# A minibinder on the strands of a bacterial cupin

The surface we are looking at belongs to a bacterial ChrR-like cupin domain-containing protein. It takes in the target's N-terminal segment and a neighbouring face of β-strands, where hydrophobic side chains lie among polar and charged ones. A 68-residue minibinder covers it.

Target sequence: MTFEARFDLDDLDWTHMEGGPEFDYPVDFDLAVLGSQPENGTLDLLVRFAPNSHCHFHRHVAATRTLVLQGEHHVFDIEPNGETVHKIKPAGTYSQSPGGEVHMERGGPEGAIVLFNLHSPTGVLFESLDADHNVIASSTIESMSENPSLGA

Starting binder: MKLYVQSRHTLPLRFVGDDEPYLLQIDFVVDEDGEQFLRLRLYDRDGDYNEYLYSADDGDYQFDFRPQ

Modelled complex:
């Protein structure tokens, strides 16, 4: 039996994100903030990945609950020993992380739509990283609520 | 057990062959002890729904969004 469904999300306020000349991987994704409760340190975010395309390399500061709504969510976690673990999460996958993971993410062959529920008592959600793992930008509940960006 | 809704989102979900979408209500909830759950309600066009309640404690889950 084939389960085929698509979320009808075209009317959300998507912000398009793309890479630059300093990135040697394809970056093509959209962000939509569904809501935030700064007093509780939470923000809910949709990320829509183009096929086989990444968001920027980053660290999750926030604790994260993740629901894959559509497509495949590919996660490349970088372990403390330097090894990369590739996880493939199809639509319907619900996962939880306490934060601190450093990874790359991308959509599968048909892209992905992923819902993130983020919790950070300090308000810092993500830290964008350069190739040497230096922090080059931070995304906060405040900054994401005003102008969604994964900081590049 | 009492559940508190931390956030709620309702997203239209369109199945192949259907002209009108179903509505998926996505609740991030906690109980009185702070235990976290995902609560899903898939509403049909008449407003009837199925409800699912899940924790990530047992690792990743694969939900089937198809209505009953």

Every structure here is a computed prediction, and every outcome is calculated from the modelled interface, with nothing measured. Each candidate is made from the best design so far, the parent sequence, and compared with it.

## Around the target's N-terminal strand

We begin with L24->D, in the binder's second strand, where leucine rests against target F7. This candidate is expected to be a weaker binder, so leucine stays. Aspartate finds no steady partner, and its charge is probably a poor match for a nonpolar ring.

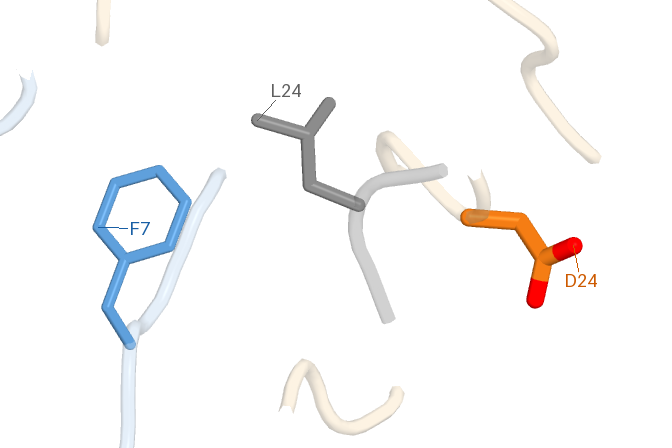
L24->D beside target F7, with the old side chain gray, the new one orange and target residues blue. Here and below, any dashes link polar atoms that lie close in one sampled model; only those that persist from model to model count as bonds in the text.

In the binder's first strand, R14 pairs its backbone with target R6 and forms a salt bridge to target D8. R14->H is expected to make little difference and is not kept. Histidine preserves the backbone bond and still touches D8, which suggests that the salt bridge is dispensable.

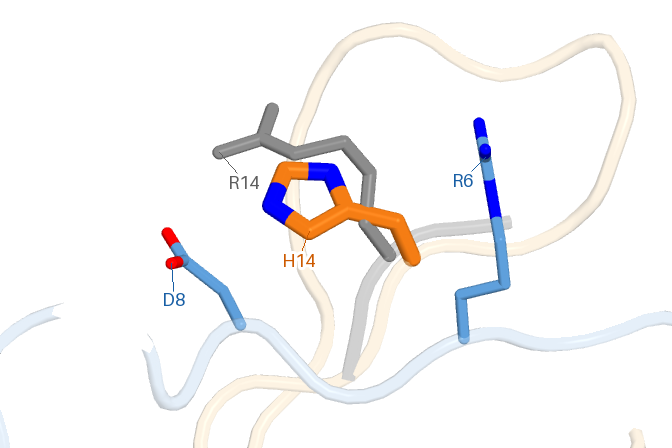
R14->H with target R6 and D8.

## The sheet face and its edges

Now take F28->Y, in the binder's second strand, where phenylalanine lies against target R65, L115 and N117. Predicted binding is about the same, and the parent sequence stands. Tyrosine keeps those neighbours and adds target D44, while binder Q6 loses its hydrogen bond to target R65. The hydroxyl seems to be accommodated without net benefit.

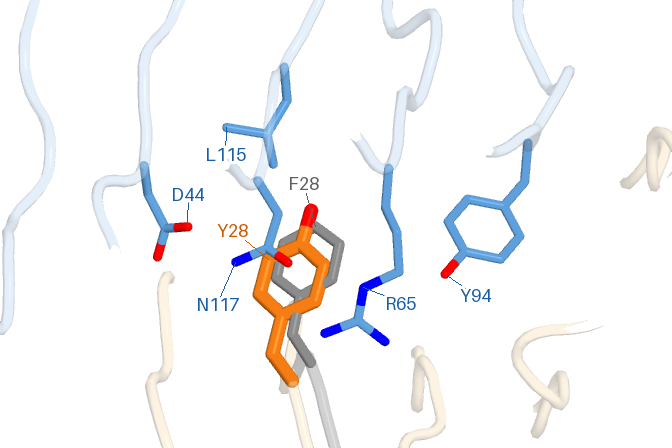
F28->Y among target D44, R65, Y94, L115 and N117.

The next candidate combines P12->Q in the first strand with Y61->R in the binder's C-terminal loop. The old residues make backbone hydrogen bonds to target D8 and Y94, respectively, and the proline also leans on D8. The pair is expected neither to help nor to hurt, and is set aside. Glutamine gives up that extra contact, but both backbone bonds survive, perhaps explaining the tolerance.

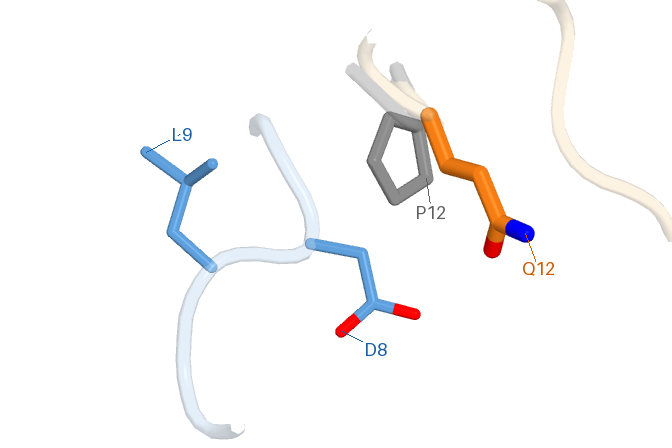
P12->Q near target D8 and L9.

What about Y61->V alone, at that same backbone link to target Y94? This candidate is expected to be a stronger binder and becomes the parent sequence. The link persists, and binder Q62 gains a hydrogen bond to target T93, although that bond also appears in candidates with no advantage. Valine, being β-branched, may favor the extended backbone needed for pairing more than tyrosine or arginine does.

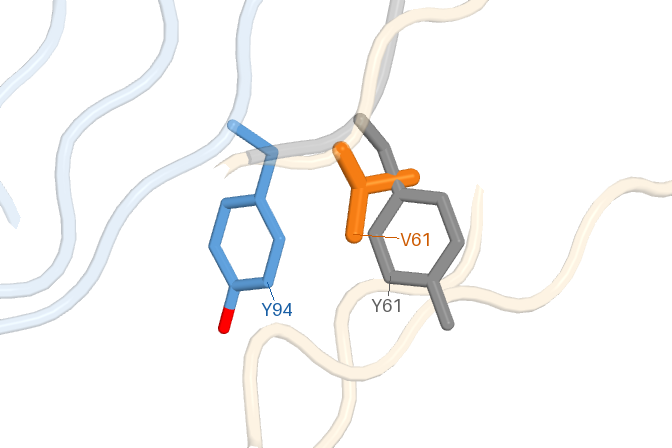
Y61->V beside target Y94.

In the same loop, A56->K replaces a methyl group nestled against target Y94, S95 and Q96. The replacement is expected to hurt, so alanine remains. Lysine only grazes Q96, and elsewhere binder I26 loses touch with target L67. A long, charged side chain probably cannot fit where the loop comes so close to the target.

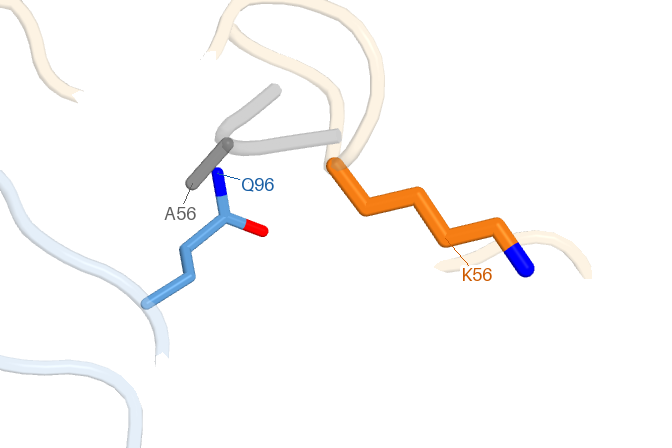
A56->K near target Q96, with the old binder laid onto the new pose.

We return to the binder's ring over target R65, L115 and N117 with F28->H. Expected binding is essentially unchanged, and phenylalanine is retained. Of those partners histidine keeps only N117, while binder Q36 gains a hydrogen bond to target R65. A smaller, more polar ring apparently suffices.

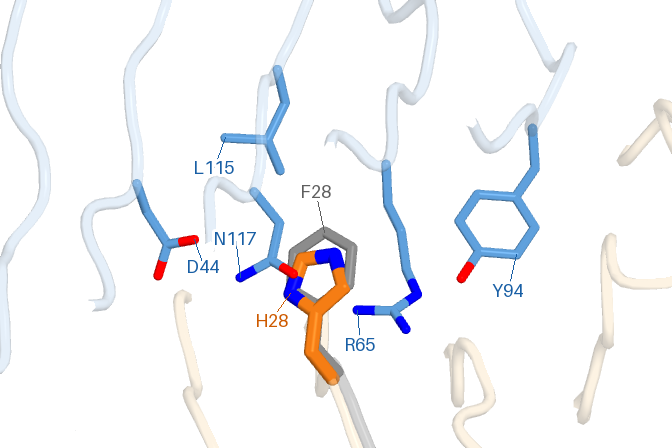
F28->H with target R65, L115, N117 and their neighbours.

F28->A cuts the same side chain back to a methyl group. The result is expected to be a far weaker binder and is dropped. Alanine scarcely reaches target R65 and N117, and binder I26 separates from target L67. Removing the ring likely leaves a gap that loosens the surrounding interface.

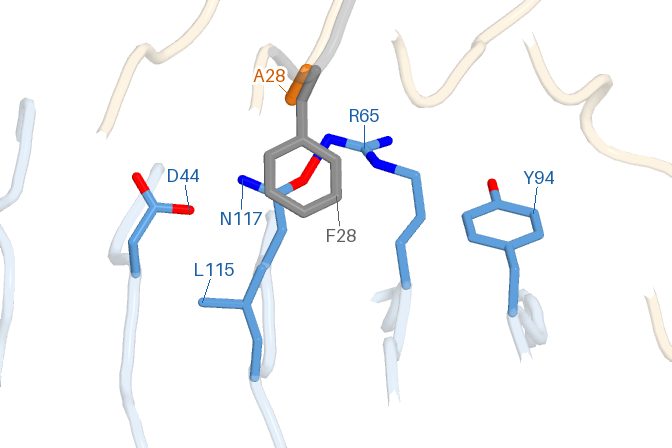
F28->A opposite target R65, L115 and N117.

F28->D puts a carboxylate in place of that ring, near the target's positively charged R65. This is expected to hurt, and the parent sequence is unchanged. Aspartate hydrogen-bonds to target N117 but forms no salt bridge with R65. That bond may soften the loss relative to alanine, yet the series suggests that a ring fills this space best.

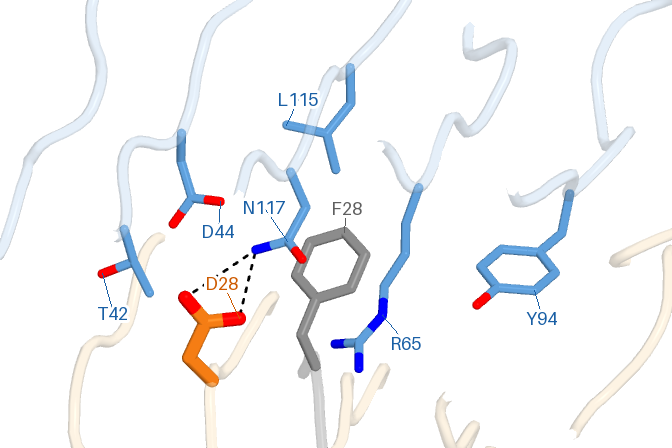
F28->D among target T42, D44, R65, Y94, L115 and N117.

## The polar border

Here two replacements come together, V29->Y and Q62->S. Binder V29, in the second strand, only brushes target R65, while Q62, in the loop, hydrogen-bonds to target T93 and the backbone of target A91. The candidate is expected to be a weaker binder, and neither change is kept. Tyrosine stays marginal, and serine loses the glutamine's bonds. Its shorter reach is a plausible cause, though we cannot separate it from any effect of the tyrosine.

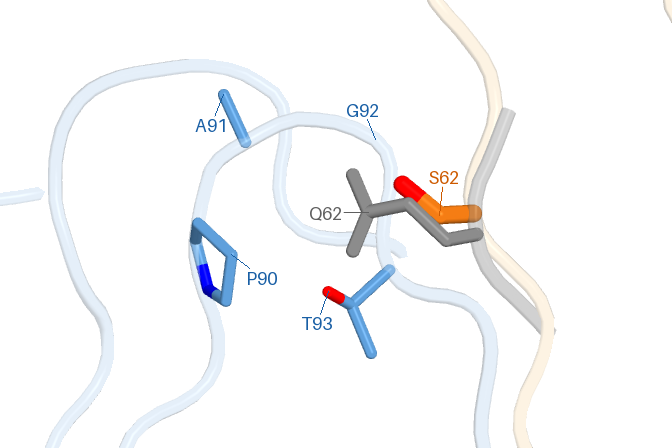
Q62->S beside target P90, A91, G92 and T93.

Next come Q6->M and F37->L, in the binder's first and third strands. Q6 bonds to target Q37 through its backbone and also hydrogen-bonds to target R65, as does the backbone of F37. Together the replacements are expected to help, and both enter the parent sequence. The backbone bonds remain, while methionine loses the bond to R65. With no new contact appearing, the contacts do not explain the gain, and neither replacement can take the credit alone.

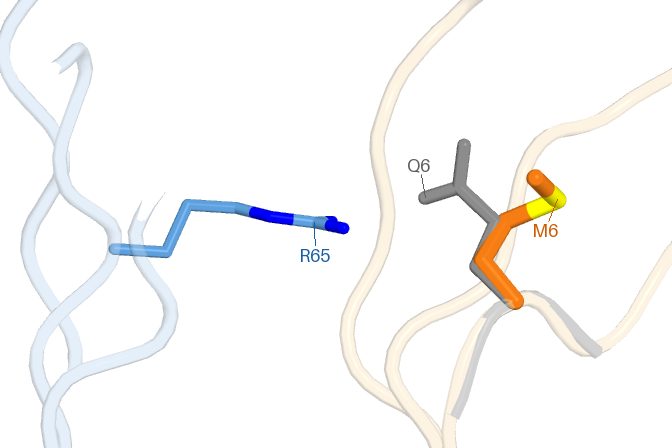
Q6->M near target R65.

## The C-terminal loop and the first strand

Near the binder's C-terminus, F65 touches target F7, L69 and G92. With F65->V, the design is expected to be a stronger binder, so valine is carried forward. It settles against target F3 instead, and binder F15 and F63 gain contact with F3 as well. The smaller side chain may let these hydrophobic groups gather around the target's ring.

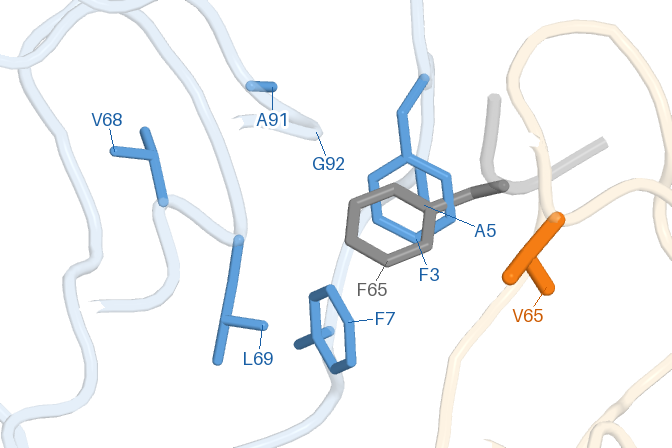
F65->V with target F3, F7, L69, G92 and nearby residues.

Consider M6->L together with S55->M. Binder M6 holds target Q37 through its backbone, and S55, in the loop, lies just within reach of target Y94. No real change in binding is expected, and we keep the parent sequence. Leucine retains the backbone bond, and methionine hardly engages Y94. Nearby loop contacts with target S95 and Q96 are lost, apparently at little net cost.

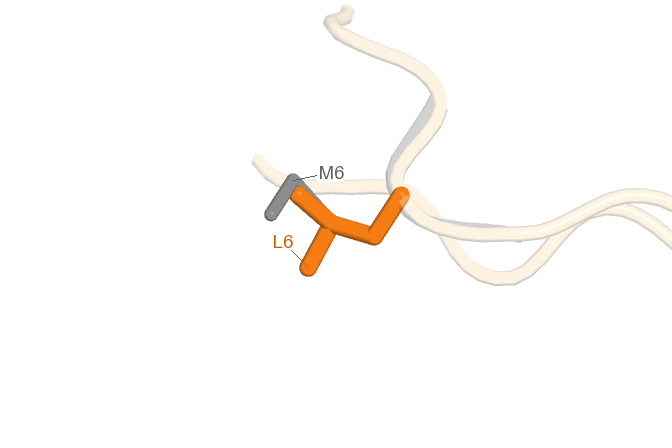
M6->L, with no target residue close enough to be drawn.

L13->M and F63->V alter two hydrophobic binder positions. L13 meets target F7, while F63 lies against target F3, L67, G92 and T93 and pairs with the backbone of G92. The combination is expected to be neutral and is not adopted. Methionine adds target A5, while valine loses T93 but keeps the rest, including the backbone bond. Binder F15 also loses contact with target F3 and A5, so gains and losses may cancel.

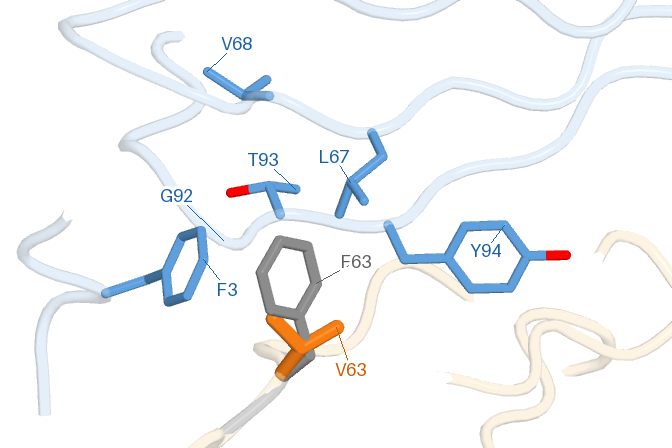
F63->V among target F3, L67, V68, G92, T93 and Y94.

Back in the first strand, H9->Y replaces a binder histidine that touches target L34 and hydrogen-bonds to target D44. Predicted binding holds level, so histidine stays. Tyrosine reproduces these interactions and also reaches target G35. Either ring seems able to offer a flat surface along with a hydrogen-bond donor.

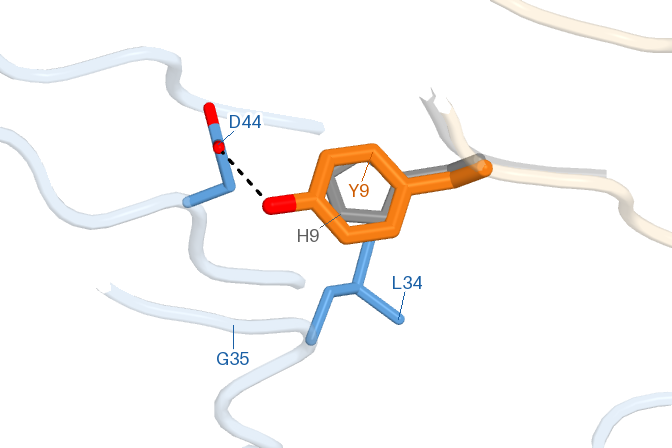
H9->Y with target L34, G35 and D44.

Now we pair M6->Q with L13->M, changing the binder residues that meet target Q37 and F7, respectively. This candidate is expected to bind about as well as the parent sequence, which stays in place. Glutamine recovers its hydrogen bond to target R65, and methionine spreads across target F3, A5 and F7. This hints that methionine is not essential at position 6, although the other replacement could mask a difference.

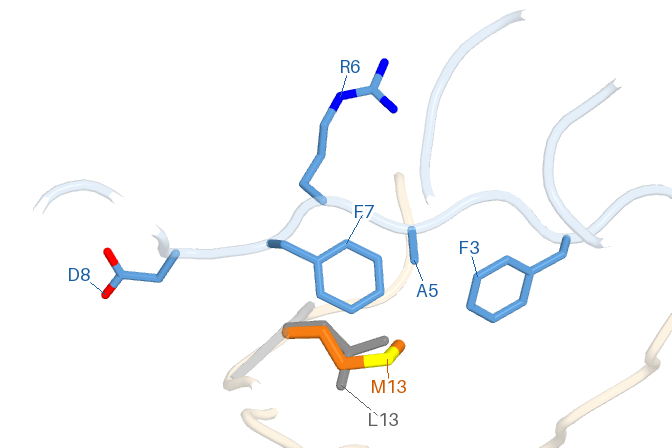
L13->M alongside target F3, A5, R6, F7 and D8.

L13->I and L38->V bring β-branched side chains into the binder's first and third strands, where the leucines contact target F7, and target L67 and Y94, respectively. Expected binding is again much the same, and the leucines remain. Isoleucine adds target F3 and A5, and valine keeps the partners of L38. Both positions appear to accept more than one hydrophobic shape.

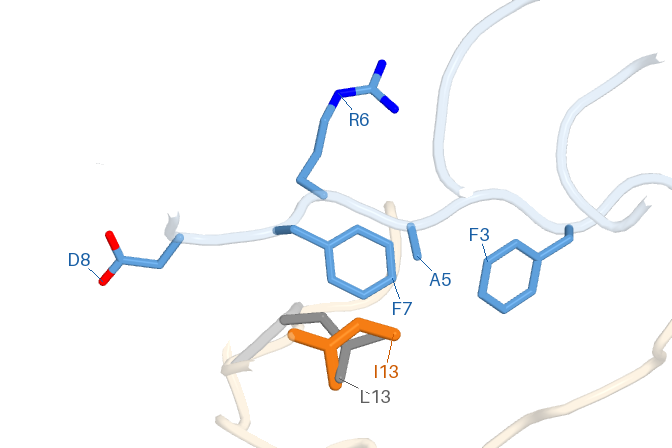
L13->I alongside target F3, A5, R6, F7 and D8.

## The whole interface

The best design in the series carries Q6->M, F37->L, Y61->V and F65->V. It is expected to be a far stronger binder than the start, and its interface is predicted with confidence.

Final binder: MKLYVMSRHTLPLRFVGDDEPYLLQIDFVVDEDGEQLLRLRLYDRDGDYNEYLYSADDGDVQFDVRPQ

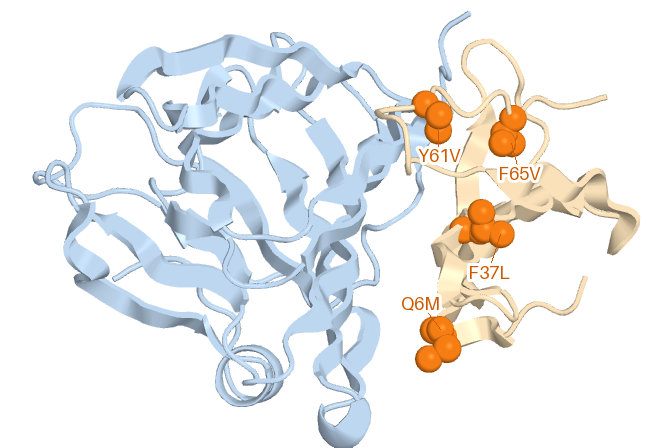
The final complex, with the target pale blue, the binder pale orange and side chains that differ from the start as orange spheres.

So what does this target want? The predictions favor backbone pairing along two edges: binder positions 12, 14 and 16 with target D8, R6 and E4, and binder positions 61 and 63 with target Y94 and G92. Several of these positions tolerate other side chains, and valine is preferred among those tried at 61.

Between the edges, the models favor a binder with a hydrophobic residue at 24 against target F7, an aromatic ring at 28 by target N117, and nonpolar side chains at 13, 38 and 63. Compact residues suit the loop, with alanine at 56 and valine at 65. A hydrogen-bonding ring suits position 9, and glutamine is the safer choice at 62, though that evidence comes from a paired replacement.

The changes to avoid, by these predictions, are a carboxylate at 24 or 28, a long charged side chain at 56 and, above all, shrinking the ring at 28 to a methyl group.